Mutating a minibinder against an ERCC4 domain-containing protein

The target was an ERCC4 domain-containing protein from a marine sediment metagenome, possibly just one domain of it: MIPDQITVLIDSRERRPLFFPSWIEWHGDRTITSRQTQIITKVSRMESGDYTIEGYDKVCIIETKRSLRELHGNVCTEWPRVAKALKKLSVACKYPYVVWEMSTSELLRPTKHVPDPTLVIDRWMQALTRLDLRLMWVGRHDEPGPRRKLGEQLVRLMLAHIETEEGKNDVPTEAG

The starting design was a minibinder of 74 residues: MKKKKDSLSIELKNKKKGRKAKLILIRKGKNNYTVELFLKDKDGDLIASNYQVDNLSQAIHLIKNFIDWFFEER

Co-folded model of the target and the binder:
């Protein structure tokens, strides 16, 4: 059962946190009746990832990558640390996500520091595949409005996972 | 609503991006802070957010990061 109020945890090391609405109209499974869900945000040190819903960190955790420069730096200068963090995310919850906030054309564009971006992309895709991490590729969200809408969509994603997991508990075959 | 006792208010304006913001740091207790954000973007939409934060250092870090973003040229 999804409560009327949820708390979104934001990792204290996240430099550019998303914005979130204070509430949403949310439709549970198999109903057209919506309910108002209040959203509280709380900055806290997280063991893994950037966002989760408090109390449901074993269900869904989201890690965001904001820019091409970040993806390049991760592979080119920080890979041992990043690979360890990705492994930790992969086992931290049932549905771990990595969200990419840059466009497809940006990913293939060479830079002076990374003249061959395909190597960086290959390393990322290999890591995501090997660790069974879910990729959500959402494009650039630099403006406040779009960033709030992205935050809302991630909340809706996490709520869907929570409802699905709790629906399994509510099915008569479990309660018996 | 009851007036807040212990707070710091910061107002920001970015003319180039056409946006304004107000940040309010509220001390609710020794290890209990709230950062309220009110952001009006270039289209006139108001974004209001409220962040619970456990300590002052984290609250200041959140505020600094928002200010950096708010004035970012790109």
């Amino acid at each position: 059962m999804i409560p009327d109020q949820i708390t979104v945890l934001i990792d204290s090391r996240e430099r550019r946190p998303l914005f979130f609405p204070s509430w949403i109209e949310w439709h549970g499974d198999r109903t057209i009746t919506s309910r108002q869900t209040q959203i509280i945000t709380k900055v806290s040190r997280m063991e893994s990832g950037d966002y989760t819903i408090e109390g449901y960190d074993k269900v869904c955790i989201i890690e965001t990558k904001r820019s091409l420069r970040e993806l390049h730096g991760n592979v080119c200068t920080e890979w041992p640390r990043v690979a360890k963090a990705l492994k930790k995310l992969s086992v931290a919850c049932k549905y771990p996500y990595v969200v990419w906030e840059m466009s497809t054309s940006e990913l293939l564009r060479p830079t002076k520091h990374v003249p061959d971006p395909t190597l960086v992309i290959d390393r990322w895709m290999q890591a995501l595949t090997r660790l069974d991490l879910r990729l959500m590729w959402v494009g650039r969200h630099d403006e406040p409005g779009p960033r709030r809408k992205l935050g809302e969509q991630l909340v809706r994603l996490m709520l869907a996972h929570i409802e699905t997991e709790e629906g399994k508990n509510d099915v008569p075959t479990e309660a018996g | 609503m009851k007036k807040k006792k212990d707070s710091l208010s910061i107002e920001l304006k970015n003319k180039k991006k056409g946006r304004k913001a107000k940040l309010i740091l509220i001390r609710k207790g020794k290890n209990n802070y709230t950062v309220e954000l009110f952001l009006k973007d270039k289209d006139g939409d108001l974004i209001a957010s409220n962040y619970q934060v456990d300590n002052l250092s984290q609250a200041i870090h959140l505020i600094k990061n928002f200010i950096d973003w708010f004035f970012e040229e790109r």

Nothing here was measured in a lab: the structures and all effects on binding were computed.

In the starting complex, the binder's fourth strand paired with a target strand, its Gln52 making backbone hydrogen bonds to the target's Thr41 and Val43. The binder's Leu37, Leu39, Ile47 and Phe66 gathered around Phe19 in a target loop, while its Trp69 lay against the target's Arg16 and Pro144. Salt bridges joined binder Arg19 to target Glu143, and binder Glu72 to target Arg16. Each candidate was a mutation of the binder, made on the best design so far and compared with it.

The first candidate changed valine 53 to tryptophan and was expected to be a much weaker binder. Val53, on the fourth strand, had rested against the target's Val43. With tryptophan there, the model could no longer place the binder with confidence. The large double ring probably did not fit where the paired strands met.

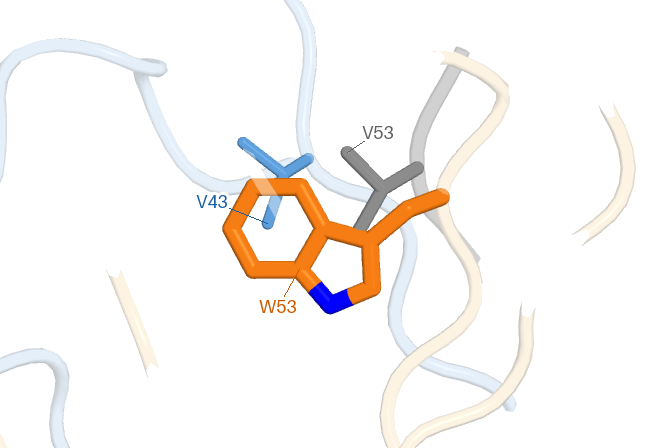
Valine 53 to tryptophan beside target Val43, with the old side chain in gray, the new one in orange and the target in blue. The close-ups each come from a single predicted structure, whose polar contacts are dashed; some don't hold up in repeat predictions, and the text doesn't count them.

Mutating leucine 62 to glutamate, in the binder's helix, was predicted to impair binding. Leu62 had only grazed the target's Pro17 and Val43, and the mutant gave no reliable arrangement to inspect. These nonpolar neighbors plausibly suited a branched hydrocarbon better than a flexible, charged side chain.

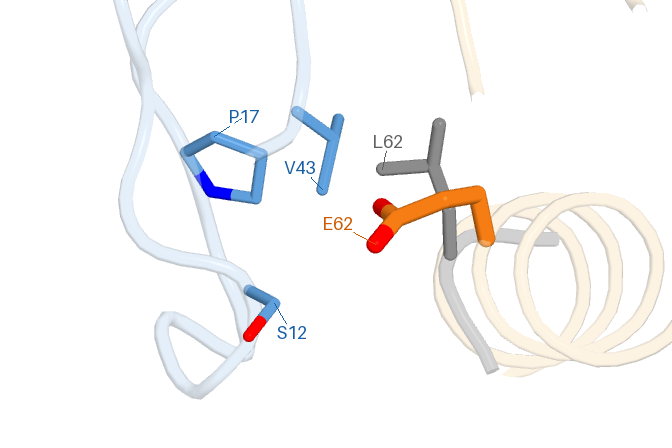
Leucine 62 to glutamate, with target Ser12, Pro17 and Val43.

Next came tyrosine 51 to serine, which the calculation disfavored. From the fourth strand, Tyr51 had lain across the target's Ile10, Thr41 and Val43. After the mutation, the binder's position became uncertain. Serine keeps a hydroxyl group but has no ring, and presumably could not cover that surface.

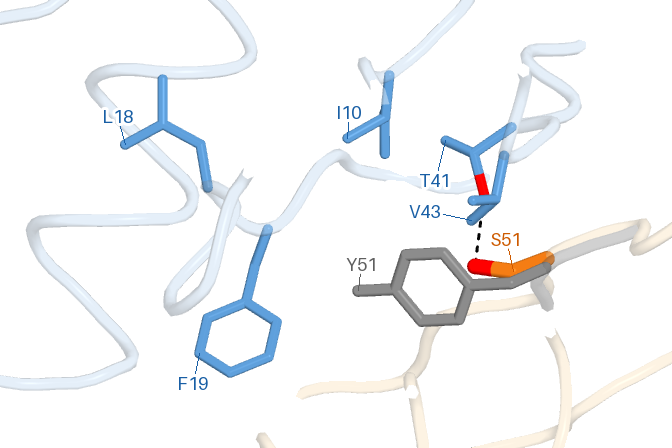
Tyrosine 51 to serine among target Ile10, Leu18, Phe19, Thr41 and Val43.

Changing asparagine 65 to lysine left predicted affinity about the same. In the binder's helix, Asn65 had leaned on the target's Arg15 and hydrogen-bonded to its backbone. Lysine reached the backbone of target Ser12 and Glu14 instead and lay along Glu14 and Arg15, while binder Leu62 settled against target Val43. One way of holding this loop apparently substituted for another, and asparagine stayed.

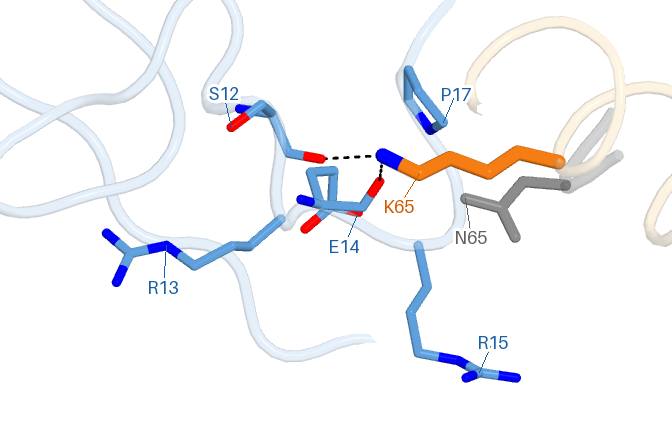
Asparagine 65 to lysine near target Ser12, Glu14 and Arg15.

With tyrosine 51 changed to leucine, the design was less likely to bind, by the model. As with serine, no trustworthy picture of the complex emerged. Leucine is nonpolar and fairly large, so the result suggested that the target patch of Ile10, Thr41 and Val43 called for something more specific, perhaps tyrosine's flat ring or its reach.

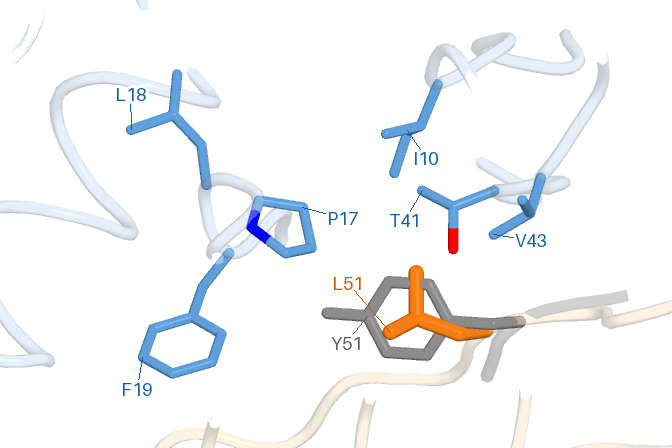
Tyrosine 51 to leucine, with target residues including Ile10, Thr41 and Val43.

Isoleucine 47 to valine, also on the fourth strand, was predicted to improve binding. Valine touched the same target residues as isoleucine had: Phe19, Pro144 and Arg148. The differences lay nearby. Binder Arg19 gained contact with target Pro144 and a hydrogen bond to the backbone of Asp142, and binder Ser49 bonded to the backbone of target Phe20, although binder Asn50 lost its backbone bond to target Thr41. Valine keeps the branched shape that suits a strand, and being a carbon smaller may have let its neighbors settle closer. This became the best design so far.

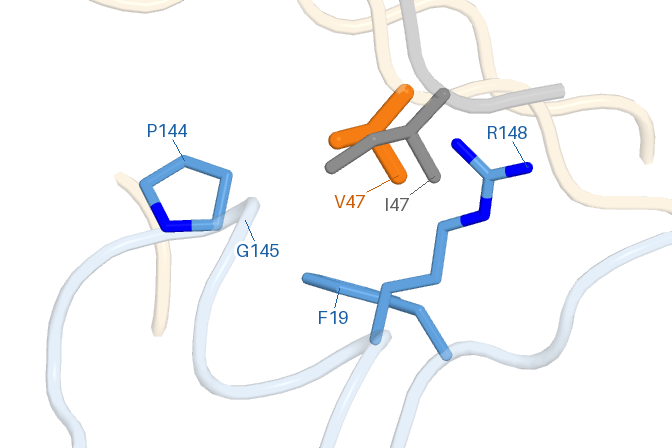
Isoleucine 47 to valine, with target Phe19, Pro144, Gly145 and Arg148.

Predicted affinity decreased when the next candidate changed leucine 46 to phenylalanine. Leu46, on the same strand, had just brushed the target's Arg148, and phenylalanine found no lasting partner on the target. The binder's Glu72 also lost a salt bridge to target Arg66, and its Arg74 lost a hydrogen bond to that residue's backbone. The local contacts did not explain how the effect reached the binder's tail.

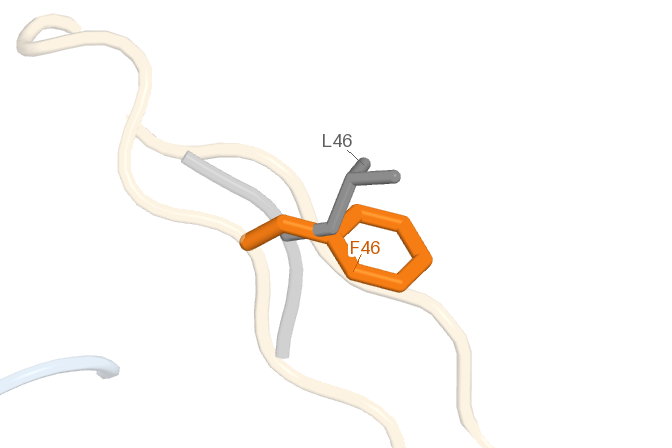
Leucine 46 to phenylalanine, with no target residue near enough to be shown.

Asparagine 50 to alanine was favored by the calculation. Both residues made only glancing contact with the target's Thr41. Next door on the strand, binder Ser49 came to rest on target Phe19 as binder Val47 left it, and binder Arg74 lost its hydrogen bond to target Arg66 and its packing against Arg140. These exchanges offered no clear reason for the gain, though asparagine is generally a poor fit for strands. Ala50 was carried forward with Val47.

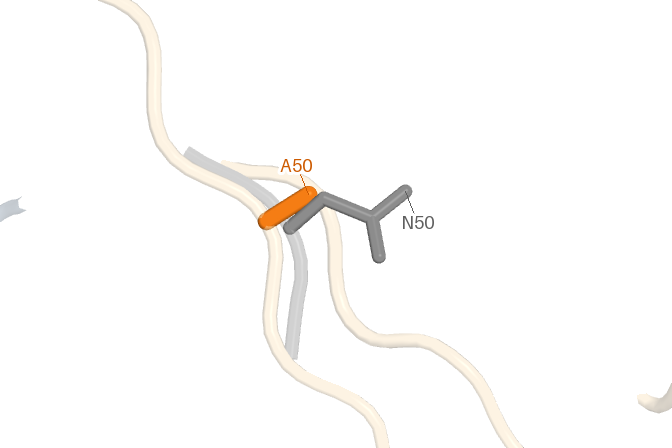
Asparagine 50 to alanine, with no target residue within drawing distance.

Mutating glutamine 52 to leucine made little difference to predicted binding. Like glutamine, leucine lay against the target's Ile40 and Lys42 and kept the backbone hydrogen bonds to Thr41 and Val43. Strand pairing uses main-chain atoms, so the side-chain amide appeared dispensable. Gln52 was retained.

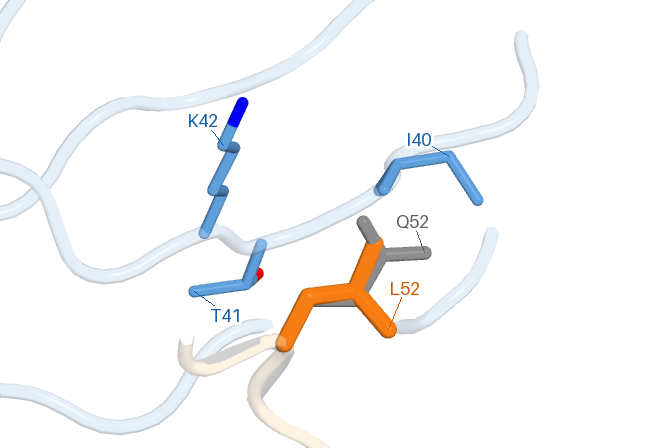
Glutamine 52 to leucine alongside target Ile40, Thr41 and Lys42.

Arginine 19 to histidine, on the binder's second strand, was neither favored nor disfavored by the calculation. In the best design so far, the arginine had rested on the target's Pro144. Histidine did so too and added a hydrogen bond to target Glu143, while binder Arg74 picked up backbone partners in target Arg66 and Glu101. The added hydrogen bonds brought no predicted advantage, and the mutation was not kept.

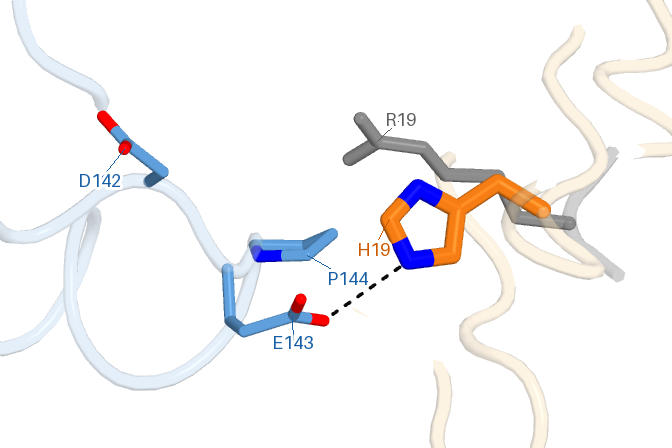
Arginine 19 to histidine, with target Asp142, Glu143 and Pro144.

The candidate carrying leucine 62 to methionine was expected to be a weaker binder. Methionine made fuller contact with the target's Val43 than leucine had. Elsewhere, binder Val47 returned to target Phe19, but the binder's Leu39 and Trp69 both came off that ring, and its Arg19 left target Pro144. The longer side chain may have nudged the helix out of position. Together with the glutamate result, this suggested a preference for leucine's compact, branched shape.

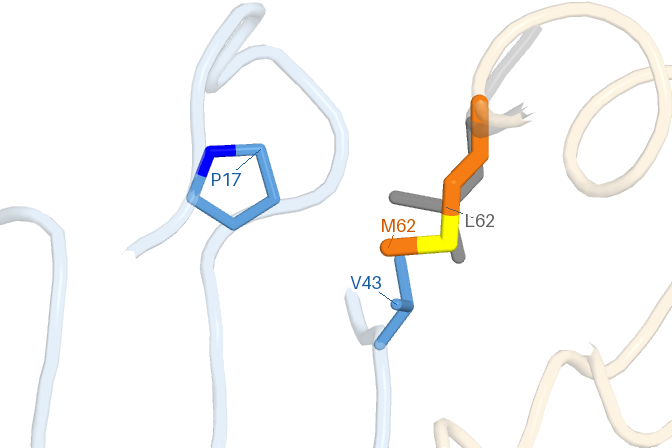
Leucine 62 to methionine near target Pro17 and Val43.

Changing glutamate 72 to lysine was predicted to impair binding severely. In the binder's tail, Glu72 had formed salt bridges with the target's Arg16 and Arg66, whereas lysine held on to nothing consistently. Packing around target Pro17, Phe19 and Pro144 was also reshuffled. The likeliest cause was the charge reversal, which would turn attraction to the arginines into repulsion.

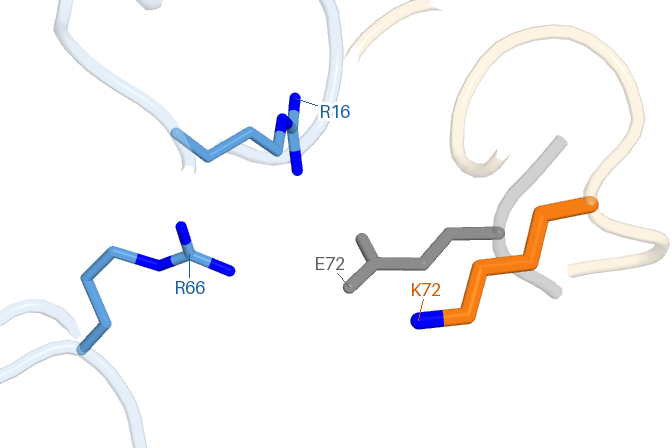
Glutamate 72 to lysine, with target Arg16 and Arg66.

At the binder's last residue, arginine 74 to lysine sharply decreased predicted affinity. Arg74 had merely sat near the target's Arg140, a like charge, and lysine made no persistent contact. Across the interface, binder Trp69 parted from target Arg147, binder Leu39 from target Phe19, and binder Arg19 from target Pro144. Arginine's flat guanidinium group can stack and hydrogen-bond in ways lysine cannot, but its own contacts here did not account for so large a loss.

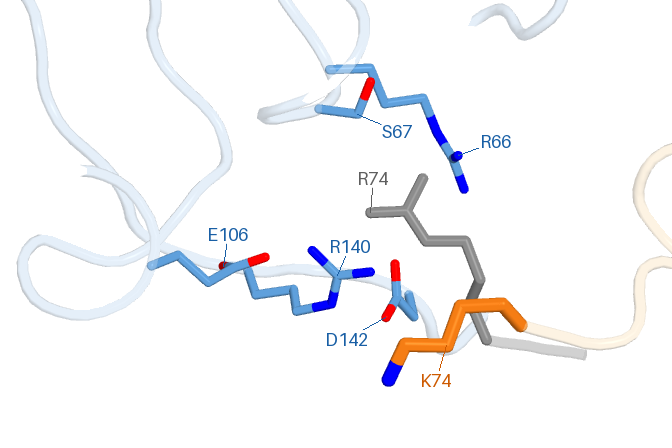
Arginine 74 to lysine, with target residues including Arg66, Arg140 and Asp142.

Leucine 39 to valine, on the third strand, made the design more likely to bind, by the model. Leucine had touched the target's Phe19 and Pro144, and valine kept only Pro144. Binder Trp69 meanwhile left target Arg16 and gained a hydrogen bond to the backbone of Asp142. The shorter side chain may have given the tryptophan room to shift, and valine's preference for strands could also have helped. Val39 joined Val47 and Ala50 in the best design so far.

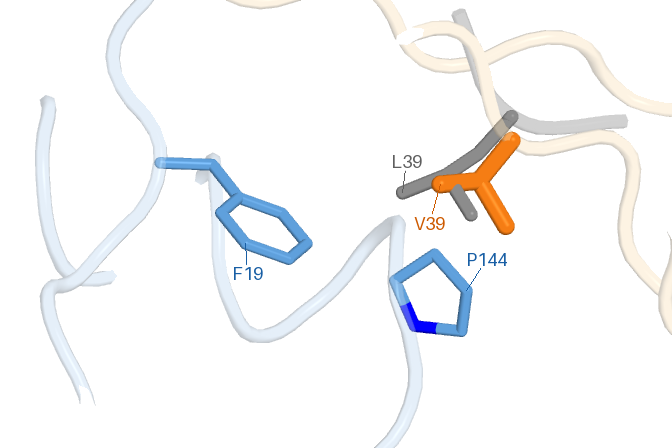
Leucine 39 to valine beside target Phe19 and Pro144.

Glutamine 52 to asparagine was strongly disfavored by the calculation. Asparagine preserved the strand pairing and the contact with target Lys42, but it no longer reached Ile40 and made an added hydrogen bond to the backbone of Thr41. Although binder Ala50 gained a backbone bond to target Thr41, binder Tyr51 stopped packing there, and binder Asn65 lost its bond to target Glu14. Since leucine had been tolerated, the position seemed to need enough nonpolar side chain to cover the target's Ile40.

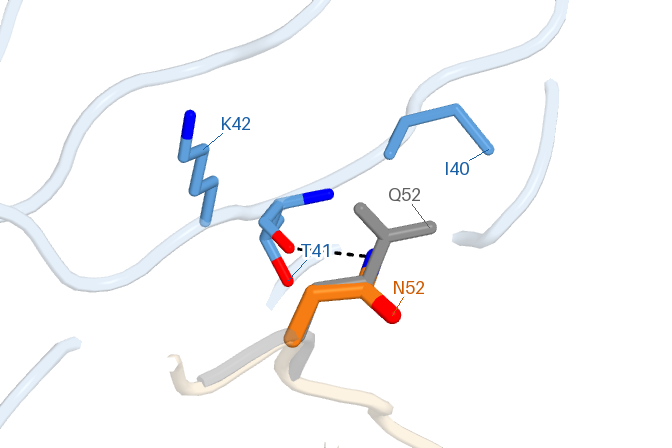
Glutamine 52 to asparagine alongside target Ile40, Thr41 and Lys42.

Mutating arginine 19 to leucine left the design about as likely to bind, by the model. Arginine had by now been making a salt bridge with the target's Glu143 and a hydrogen bond to the backbone of Asp142. Leucine gave up both and kept only the contact with target Pro144. Arginine, histidine and leucine all shared that contact, which suggested it mattered more than the charge. Arginine remained in place.

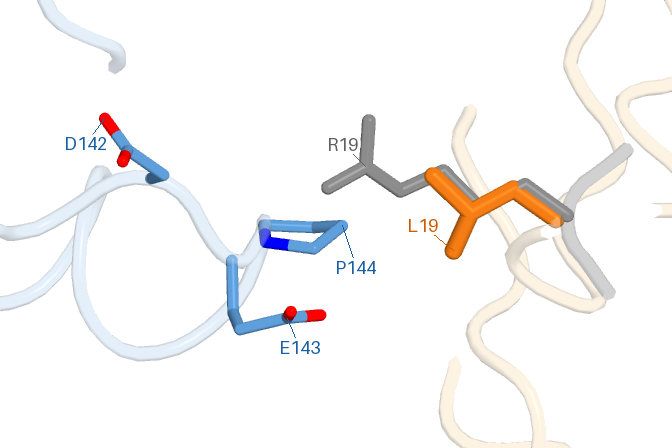
Arginine 19 to leucine, with target Asp142, Glu143 and Pro144.

The best design overall combined leucine 39 to valine, isoleucine 47 to valine and asparagine 50 to alanine. It was expected to be a much stronger binder than the start, and its interface was modelled with confidence.

Its sequence was: MKKKKDSLSIELKNKKKGRKAKLILIRKGKNNYTVELFVKDKDGDLVASAYQVDNLSQAIHLIKNFIDWFFEER

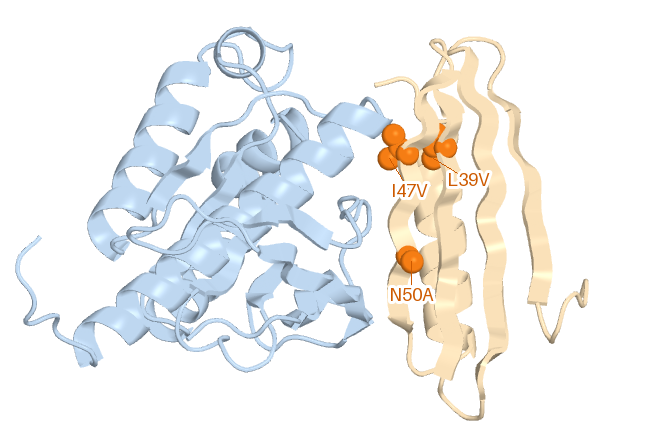
The final complex, with the target in pale blue, the binder in pale orange and the side chains that differ from the start as orange spheres.

For this target, the predictions favored a binder strand paired with the target's Thr41 and Val43. Along it, they preferred tyrosine at binder position 51 over serine or leucine, a side chain at 52 that reached target Ile40, as glutamine and leucine did, and valine over bulky tryptophan at 53. Near the target's Phe19 and Pro144, they favored small, branched valines at binder positions 39 and 47, and farther along the fourth strand, alanine at 50. The binder's Leu37, Phe66 and Trp69 covered target Phe19 in the final model, though none of them was varied.

In the binder's tail, the predictions strongly favored glutamate at 72, facing the target's Arg16 and Arg66, and arginine at 74, which ended up bridging to target Asp142 and bonding to the backbones of Arg66 and Glu101. Binder positions 19 and 65 were more forgiving, with every variant tried still touching target Pro144 and Arg15, respectively. The binder changes to avoid most, by the model, were lysine at 72 or 74, tryptophan at 53 and asparagine at 52, followed by the replacements tried for Tyr51 and for the lightly contacting Leu46 and Leu62.